Q: What is the starting design, and how does it sit?

A: It is a 118-residue nanobody against a peptidase M28 domain-containing protein from Lachnospiraceae. All structures and outcomes here are computed, with no experimental confirmation.

Target: MVSREKIHKLLDLVLDIRDLGESVGDFPYVAIDFSNYGFPIYFRGSKGGFHDDYDYSDPIRNDRGADCAIEFAEDLFKIAKEKVGDAHGRA

Starting nanobody: QVQLVESGGGLVQPGGSLRLSCVASGFTVYNNDINWFRQAPGKEREFVAGVEGRSGNTYYADSVKGRFTVSRDDAKNTVYLQMNSLKPEDTGVYYCKRKDIYTGETLWGQGTQVTVSS

Modelled complex:
């Protein structure tokens, strides 16, 4: 079973990345998918954007999987922040 | 067993239109990101347009926005690329690529040639 607290943290990270940017060239891509029909939460992302292969693609089945997903999302958020800073600071 | 087959390419005059098809076998387009790329001679393969698995959200390279439309027909297990207002710089081999949204597995099609020339 996956901790509700960890899922909330993961969703906050996904929302934070979304708030920084979307659909912009090589901007980092993140997606999460789940339902009430008992299949696992699916989490995936790409540092190089939607058109690149995923750097992370894994079902979240337990707290260990959630921790791994959170770590990746934290790295992705850092990359997204750098891209916003680059776009803002570079002409 | 698992494959993507592009079709619909050809020779067209500038300003013309073409519709490319990407037919999937062995997996559903619904559960995959399906992207169109193109490659001109001597150049690297570049992203053109794509559809996100499940959601059906679409994304476009800046160079084709407003001219190209990608769409997904789940019943026919096919992704289309409608290309309007074609320009010589759109010339190249067009490939579709799948990314399985659950496993991350990828697959390229064989490509279809598009030539825009007077």
């Amino acid at each position: 079973m996956v901790s509700r607290e960890k899922i909330h943290k993961l969703l906050d990270l996904v929302l934070d990345i979304r708030d920084l940017g979307e659909s912009v060239g090589d901007f980092p891509y993140v997606a999460i998918d789940f339902s009430n029909y008992g299949f696992p939460i699916y989490f995936r992302g790409s540092k190089g954007g939607f058109h690149d292969d995923y750097d992370y693609s894994d079902p979240i089945r337990n707290d260990r999987g959630a921790d791994c997903a959170i770590e990746f999302a934290e790295d992705l958020f850092k990359i997204a922040k750098e891209k916003v800073g680059d776009a803002h600071g570079r002409a | 067993q698992v494959q993507l087959v592009e079709s619909g390419g050809g020779l067209v005059q500038p300003g013309g239109s073409l519709r490319l098809s990407c037919v999937a076998s062995g997996f559903t387009v619904y559960n995959n990101d399906i992207n169109w790329f193109r490659q001109a001679p001597g150049k690297e393969r570049e992203f053109v347009a794509g559809v996100e698995g499940r959601s059906g959200n679409t994304y476009y390279a800046d160079s084709v926005k407003g001219r190209f439309t990608v769409s997904r027909d789940d019943a026919k297990n096919t992704v289309y690329l409608q290309m309007n207002s074609l320009k010589p710089e759109d010339t190249g081999v067009y490939y579709c690529k799948r990314k399985d949204i659950y496993t991350g597995e990828t697959l390229w099609g064989q490509g279809t040639q598009v030539t825009v020339s007077s």

Numbering is sequential along each chain, and residues are the binder's unless labelled as the target's. CDR1, CDR2 and framework residues Phe37 and Phe47 gather around target Phe50 and His51. In CDR3, Lys97 forms a salt bridge with target Asp53, while Ile101 and Tyr102 reach the strand carrying target Tyr42 and Arg44.

Q: Asn35 in CDR1 rests on target Phe50, and Arg54 in CDR2 forms a salt bridge with target Asp33. What effect does N35Q/R54L have?

A: Neutral, by prediction, so the starting design remains the current lead. The longer Gln35 adds a hydrogen bond to the backbone of target Phe50, while Leu54 touches target Asp33 without the salt bridge. Gain and loss may cancel.

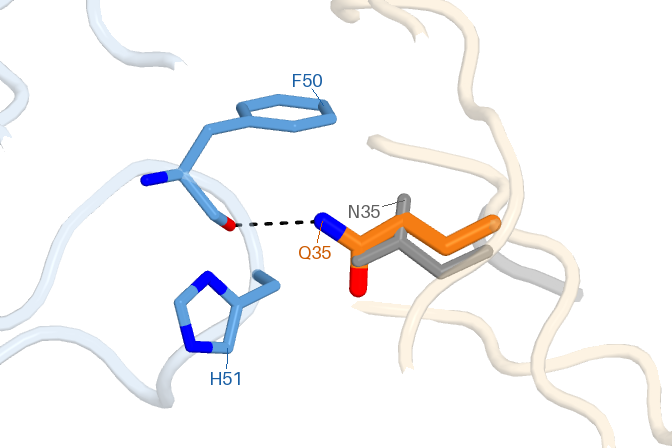
N35Q near target Phe50 and His51, with old side chains gray, new ones orange and target residues blue. Here and below, any dashes link polar atoms that lie close in one sampled model; a bond that most other predictions lack is treated as absent in the text.

Q: Tyr102 lies against target Tyr42. What is the verdict on N35Q/R54L/Y102V?

A: Favourable: predicted binding rises, and this becomes the current lead. Val102 packs on target Tyr42 and Pro59, Leu54 and Ile101 also reach that tyrosine, and the backbones of Ile101 and Val102 hydrogen-bond to target Ser57. Only Y102V separates this from the previous mutant, so the smaller side chain probably lets CDR3 settle closer.

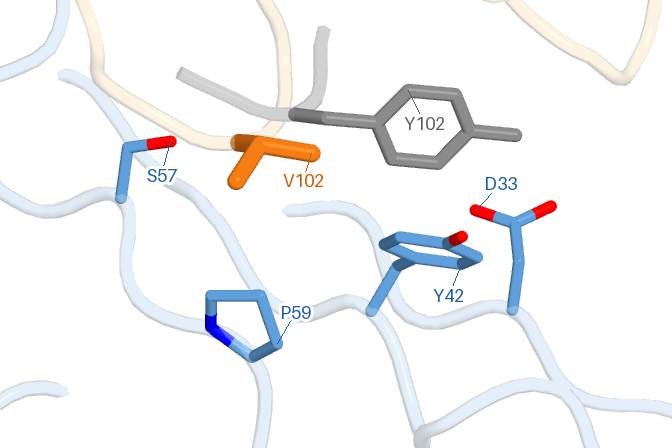
Y102V with target Tyr42, Ser57 and Pro59.

Q: Val29 in CDR1 has no steady contact, and the backbone of Gly53 in CDR2 hydrogen-bonds to target Arg44. How does V29I/G53A compare?

A: It is predicted to outperform the current lead and replaces it. Ile29 stays off the target, Ala53 only grazes target Arg44, and Ile101 gains contact with target Tyr54. The benefit may be indirect, through loop shape.

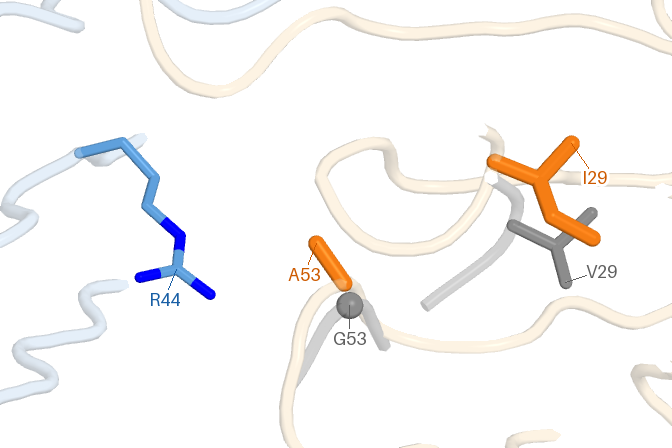
G53A and V29I with target Arg44.

Q: Asp33 in CDR1 touches target Phe50 and hydrogen-bonds to target Tyr54. Lys99 bonds to the backbone of target Phe50 and Asp52, and Gly104 skims target Tyr54 and Ser57. Does D33N/K99Q/G104L gain affinity?

A: No, predicted affinity falls sharply, and no reliable arrangement emerges. Removing the charges may weaken the polar bonds, or leucine may crowd CDR3.

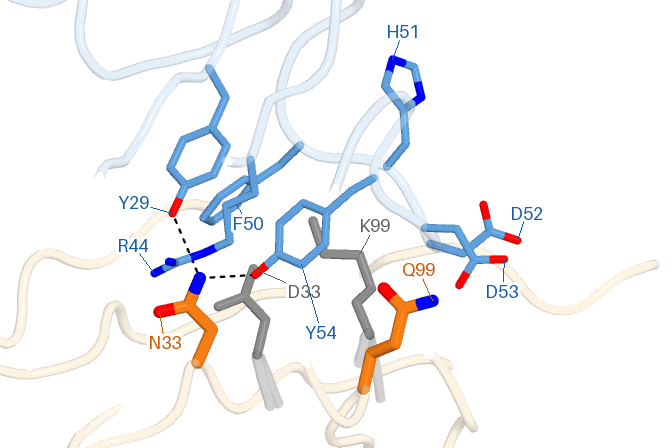
K99Q and D33N with target Phe50, Asp52 and Tyr54.

Q: Glu52 in CDR2 hydrogen-bonds to target Tyr29 and touches target Phe50. Ile101 packs on target Tyr42, Arg44 and Tyr54. Is E52S/I101L better, worse or equivalent?

A: Much worse, as modelled. Ser52 loses target Tyr29, Leu101 loses target Tyr54, and Phe37 leaves target His51. Serine is probably too short, and leucine's different branching may also matter.

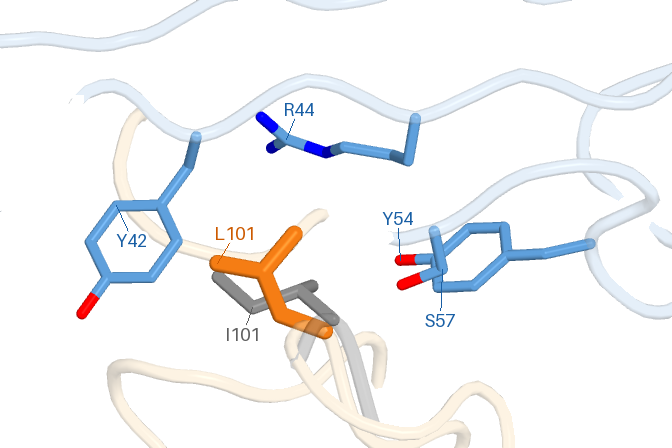
I101L with target Tyr42, Arg44 and Tyr54.

Q: Asp100 and Gly104 in CDR3 both brush target Tyr54 and Ser57. What does D100N/G104P do to complex formation?

A: It is predicted to be strongly disfavoured. Asn100 gains a backbone hydrogen bond to target Ser57 and Pro104 remains peripheral, so the contacts don't explain the drop. Proline might strain the loop.

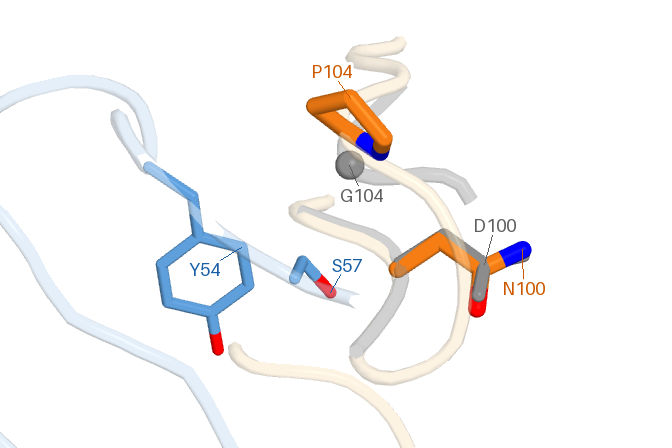
D100N and G104P with target Tyr54 and Ser57.

Q: In CDR2, Val51 grazes target Phe50, and Tyr59 packs on target Val24 and Phe50. What is the effect of V51P/Y59D?

A: Strongly negative in the prediction, with no dependable placement. Proline could distort the strand, and aspartate puts charge against a nonpolar patch.

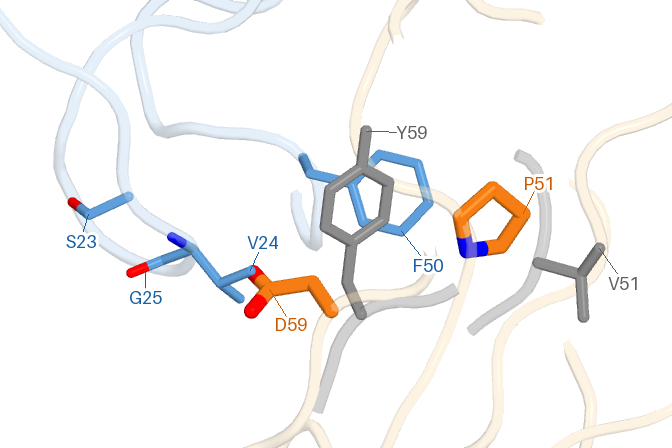
Y59D and V51P laid onto the earlier design's pose, near target Val24 and Phe50.

Q: Lys99 binds the target's loop backbone, Ile101 covers target Tyr42 and Arg44, and both touch target Tyr54. Your verdict on K99R/I101G?

A: Unfavourable: expected binding drops steeply, and the docking is uncertain. Glycine removes a packing side chain, and arginine's broad tip may not fit where lysine's does.

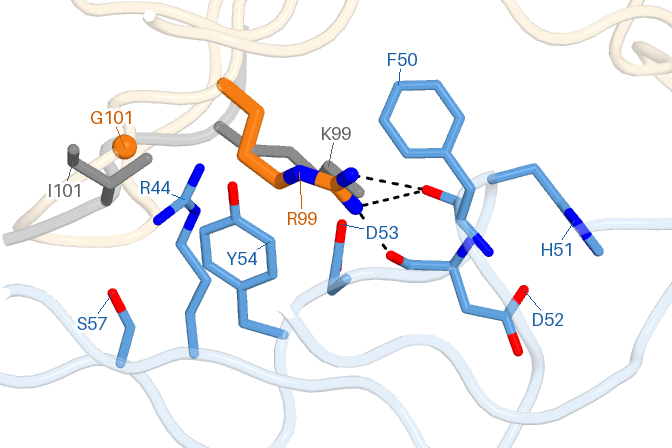
K99R and I101G with target Arg44, Asp52 and Tyr54.

Q: Gly50 in CDR2 lightly touches target Phe50, whose backbone Lys99 binds. How does G50K/K99R compare?

A: It falls far short computationally, without a settled pose. Lys50 may bury a charge beside the aromatic ring, though K99R, shared with the previous mutant, could be responsible.

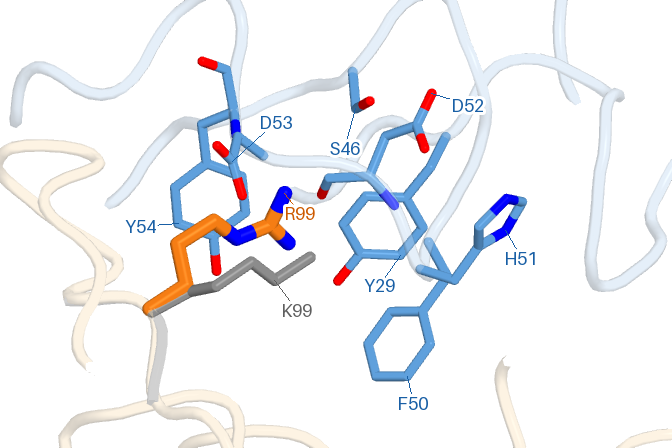
K99R laid onto the earlier design's pose, near target Phe50, Asp52 and Tyr54.

Q: Glu52 bonds to target Tyr29, Tyr59 covers target Val24 and Phe50, and Asp100 skims target Ser57. Does E52W/Y59K/D100R raise affinity?

A: No, modelled affinity is far lower, and the complex is poorly defined. Added bulk and a large swing toward positive charge near target Arg44 are both plausible causes.

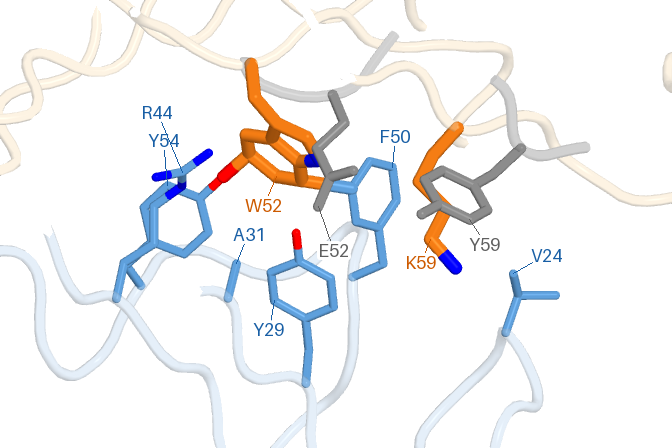
E52W and Y59K with target Val24, Tyr29 and Phe50.

Q: Gln35 bonds to the backbone of target Phe50, and Leu54 packs on target Asp33 and Tyr42. How would you rate Q35N/L54G?

A: A far worse binder, by prediction. Asn35 only brushes target Phe50 and His51, Gly54 has no steady contact, and Ile101 loses target Tyr54. Both new residues seem too short to reach their partners.

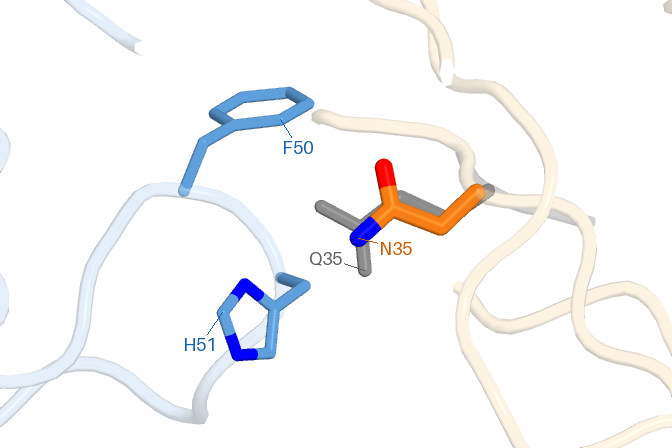
Q35N with target Phe50 and His51.

Q: Glu52 reaches target Tyr29, Gly104 skims target Ser57, and Thr106 in CDR3 rests on target Asp53. What is the outlook for E52D/G104S/T106K?

A: Complex formation is predicted to suffer badly, with no trustworthy pose. Aspartate keeps the charge but may lack the reach, and either CDR3 change could also contribute.

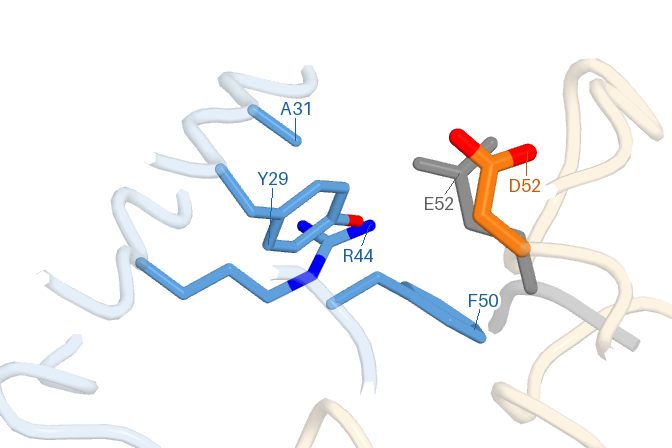
E52D with target Tyr29, Arg44 and Phe50.

Q: Asn32 in CDR1 has no steady contact, and Gly50 just meets target Phe50. What effect does N32D/G50M have?

A: Positive, as computed, making it the current lead. Asp32 stays off the target, while Met50 packs on target Tyr29 and Phe50, plausibly filling a gap with a flexible, nonpolar chain. Asp33 gains a salt bridge to target Arg44, and the Phe47 backbone bonds to target His51. Asp33, Gln35 and Glu52 give up some aromatic packing. Neither change is tested alone.

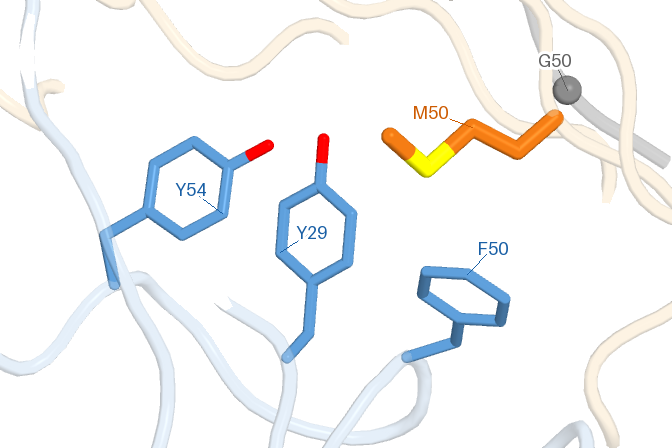
G50M with target Tyr29, Phe50 and Tyr54.

Q: Asp33 now links target Arg44 and Tyr54, and Ile101 packs on target Tyr42 and Arg44. What is the verdict on D33N/I101Q?

A: Unfavourable: predicted binding plunges, and the placement is unreliable. Asparagine cannot form the salt bridge, and glutamine makes a nonpolar contact polar, so either could hurt.

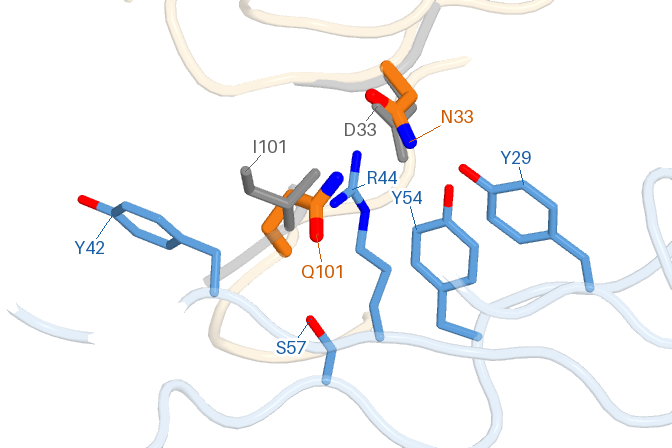
I101Q and D33N laid onto the earlier design's pose, near target Tyr42, Arg44 and Tyr54.

Q: Leu54 lies on target Asp33 and Tyr42, and Tyr59 on target Phe50. How does L54Q/Y59R compare?

A: It is expected to trail the current lead by far, with no clear docking. Both changes put more polar groups beside aromatic rings, though position 54 has tolerated arginine in an earlier setting.

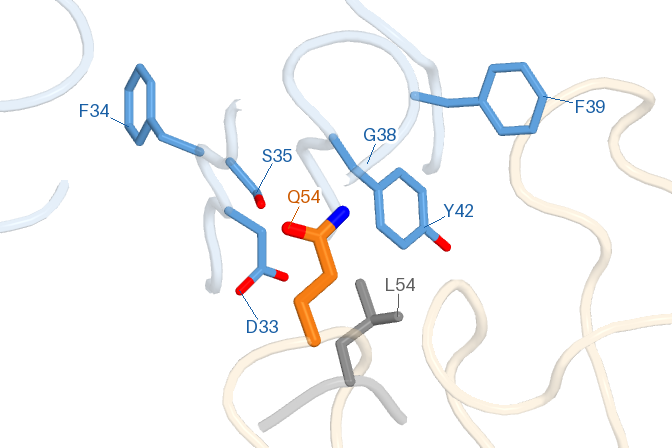
L54Q with target Asp33 and Tyr42.

Q: Met50 touches target Tyr29 and Phe50, Ile101 touches target Tyr42 and Arg44, and Gly104 grazes target Ser57. Is M50Q/I101R/G104H a gain?

A: No, computed affinity drops heavily, leaving the pose in doubt. Nonpolar packing is probably weakened, and Arg101 may repel target Arg44.

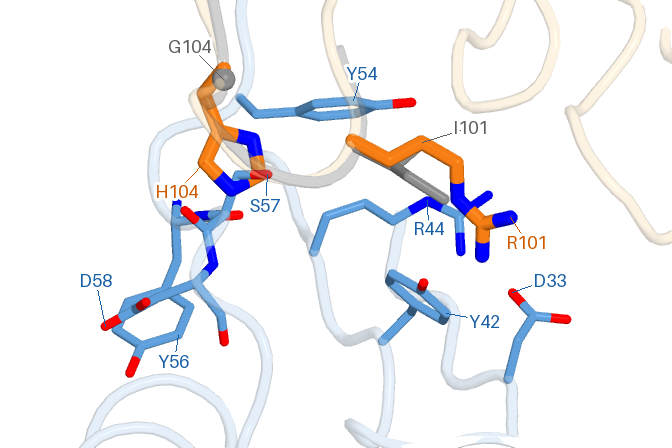
I101R and G104H laid onto the earlier design's pose, near target Tyr42, Arg44 and Ser57.

Q: In CDR3, Thr103 brushes target Ser57 and Thr106 packs on target Asp53. Is T103R/T106D better, worse or equivalent?

A: Much worse in the model, which cannot place it reliably. Asp106 may repel target Asp53, and Arg103 may crowd the loop.

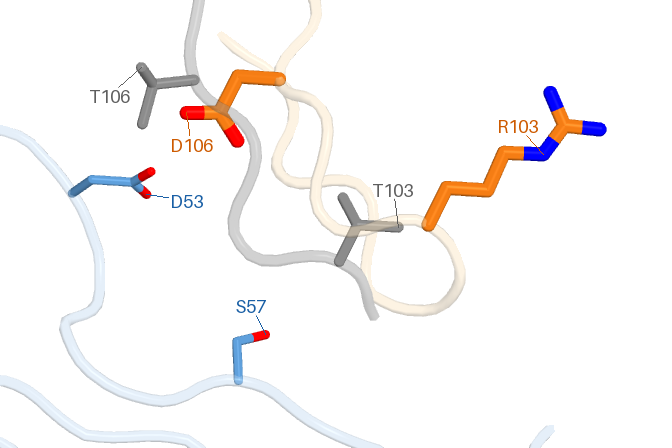
T106D and T103R with target Asp53 and Ser57.

Q: Asn31 in CDR1 grazes target Tyr42, Tyr59 rests on target Phe50, and Lys99 bonds to the backbone of target Asp52. What does N31S/Y59V/K99L do to the complex?

A: Its formation is predicted to be heavily disfavoured. Ser31 loses contact. Val59 and Leu99 still pack on target Phe50 and Tyr54 respectively, but leucine cannot make lysine's hydrogen bond. Gln35, Phe37 and Phe47 also lose interactions with target Phe50 or His51, suggesting a looser grip on that loop.

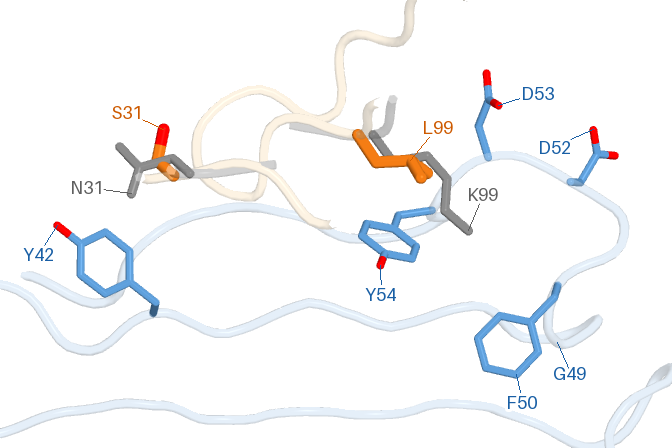
K99L and N31S with target Tyr42, Asp52 and Tyr54.

Q: Ile101 sits against target Tyr42 and Arg44, and Thr106 against target Asp53. What is the effect of I101F/T106M?

A: Strongly negative, by prediction, with no convincing pose. Both replacements are larger and may not fit.

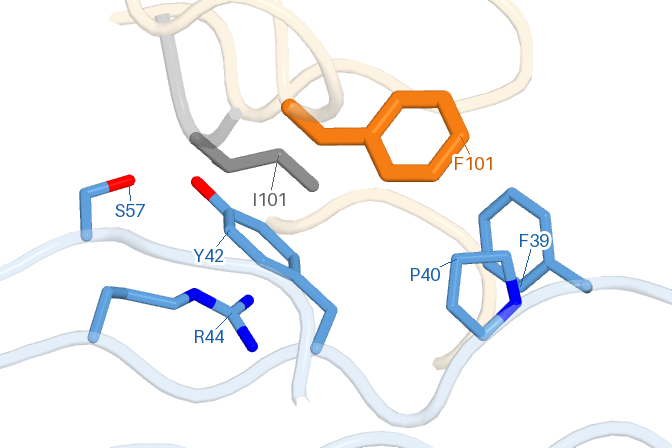
I101F with target Tyr42, Arg44 and Ser57.

Q: Which design is best overall?

A: The one carrying V29I/N32D/N35Q/G50M/G53A/R54L/Y102V. It is predicted to bind far better than the start, with moderate confidence in its interface.

Final nanobody: QVQLVESGGGLVQPGGSLRLSCVASGFTIYNDDIQWFRQAPGKEREFVAMVEALSGNTYYADSVKGRFTVSRDDAKNTVYLQMNSLKPEDTGVYYCKRKDIVTGETLWGQGTQVTVSS

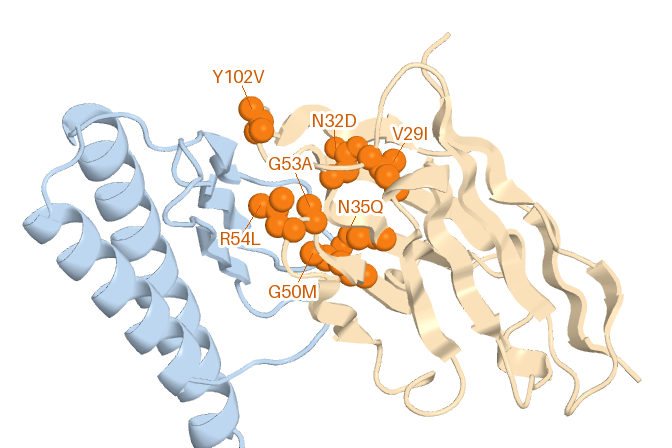
The whole final complex, target pale blue and binder pale orange, with side chains that differ from the start as orange spheres.

Q: What does this target want from a binder?

A: The predictions favour nonpolar packing around target Tyr29, Phe50 and His51, supplied by Met50, Tyr59, Phe37 and Phe47. Around target Tyr42 they favour moderately sized aliphatic side chains: Leu54, Ile101 and Val102, with the CDR3 backbone bonding to target Ser57.

They also favour polar groups with the right charge and reach: Asp33 for target Arg44 and Tyr54, Glu52 for target Tyr29, Lys97 for target Asp53, and Gln35 and Lys99 for the backbone of target Phe50 and Asp52.

They disfavour mutants that replace Asp33, Glu52, Tyr59, Lys99, Ile101, Gly104 or Thr106, introduce proline, or put charge at position 50. Since those changes all come in combinations, the cost of each alone remains uncertain.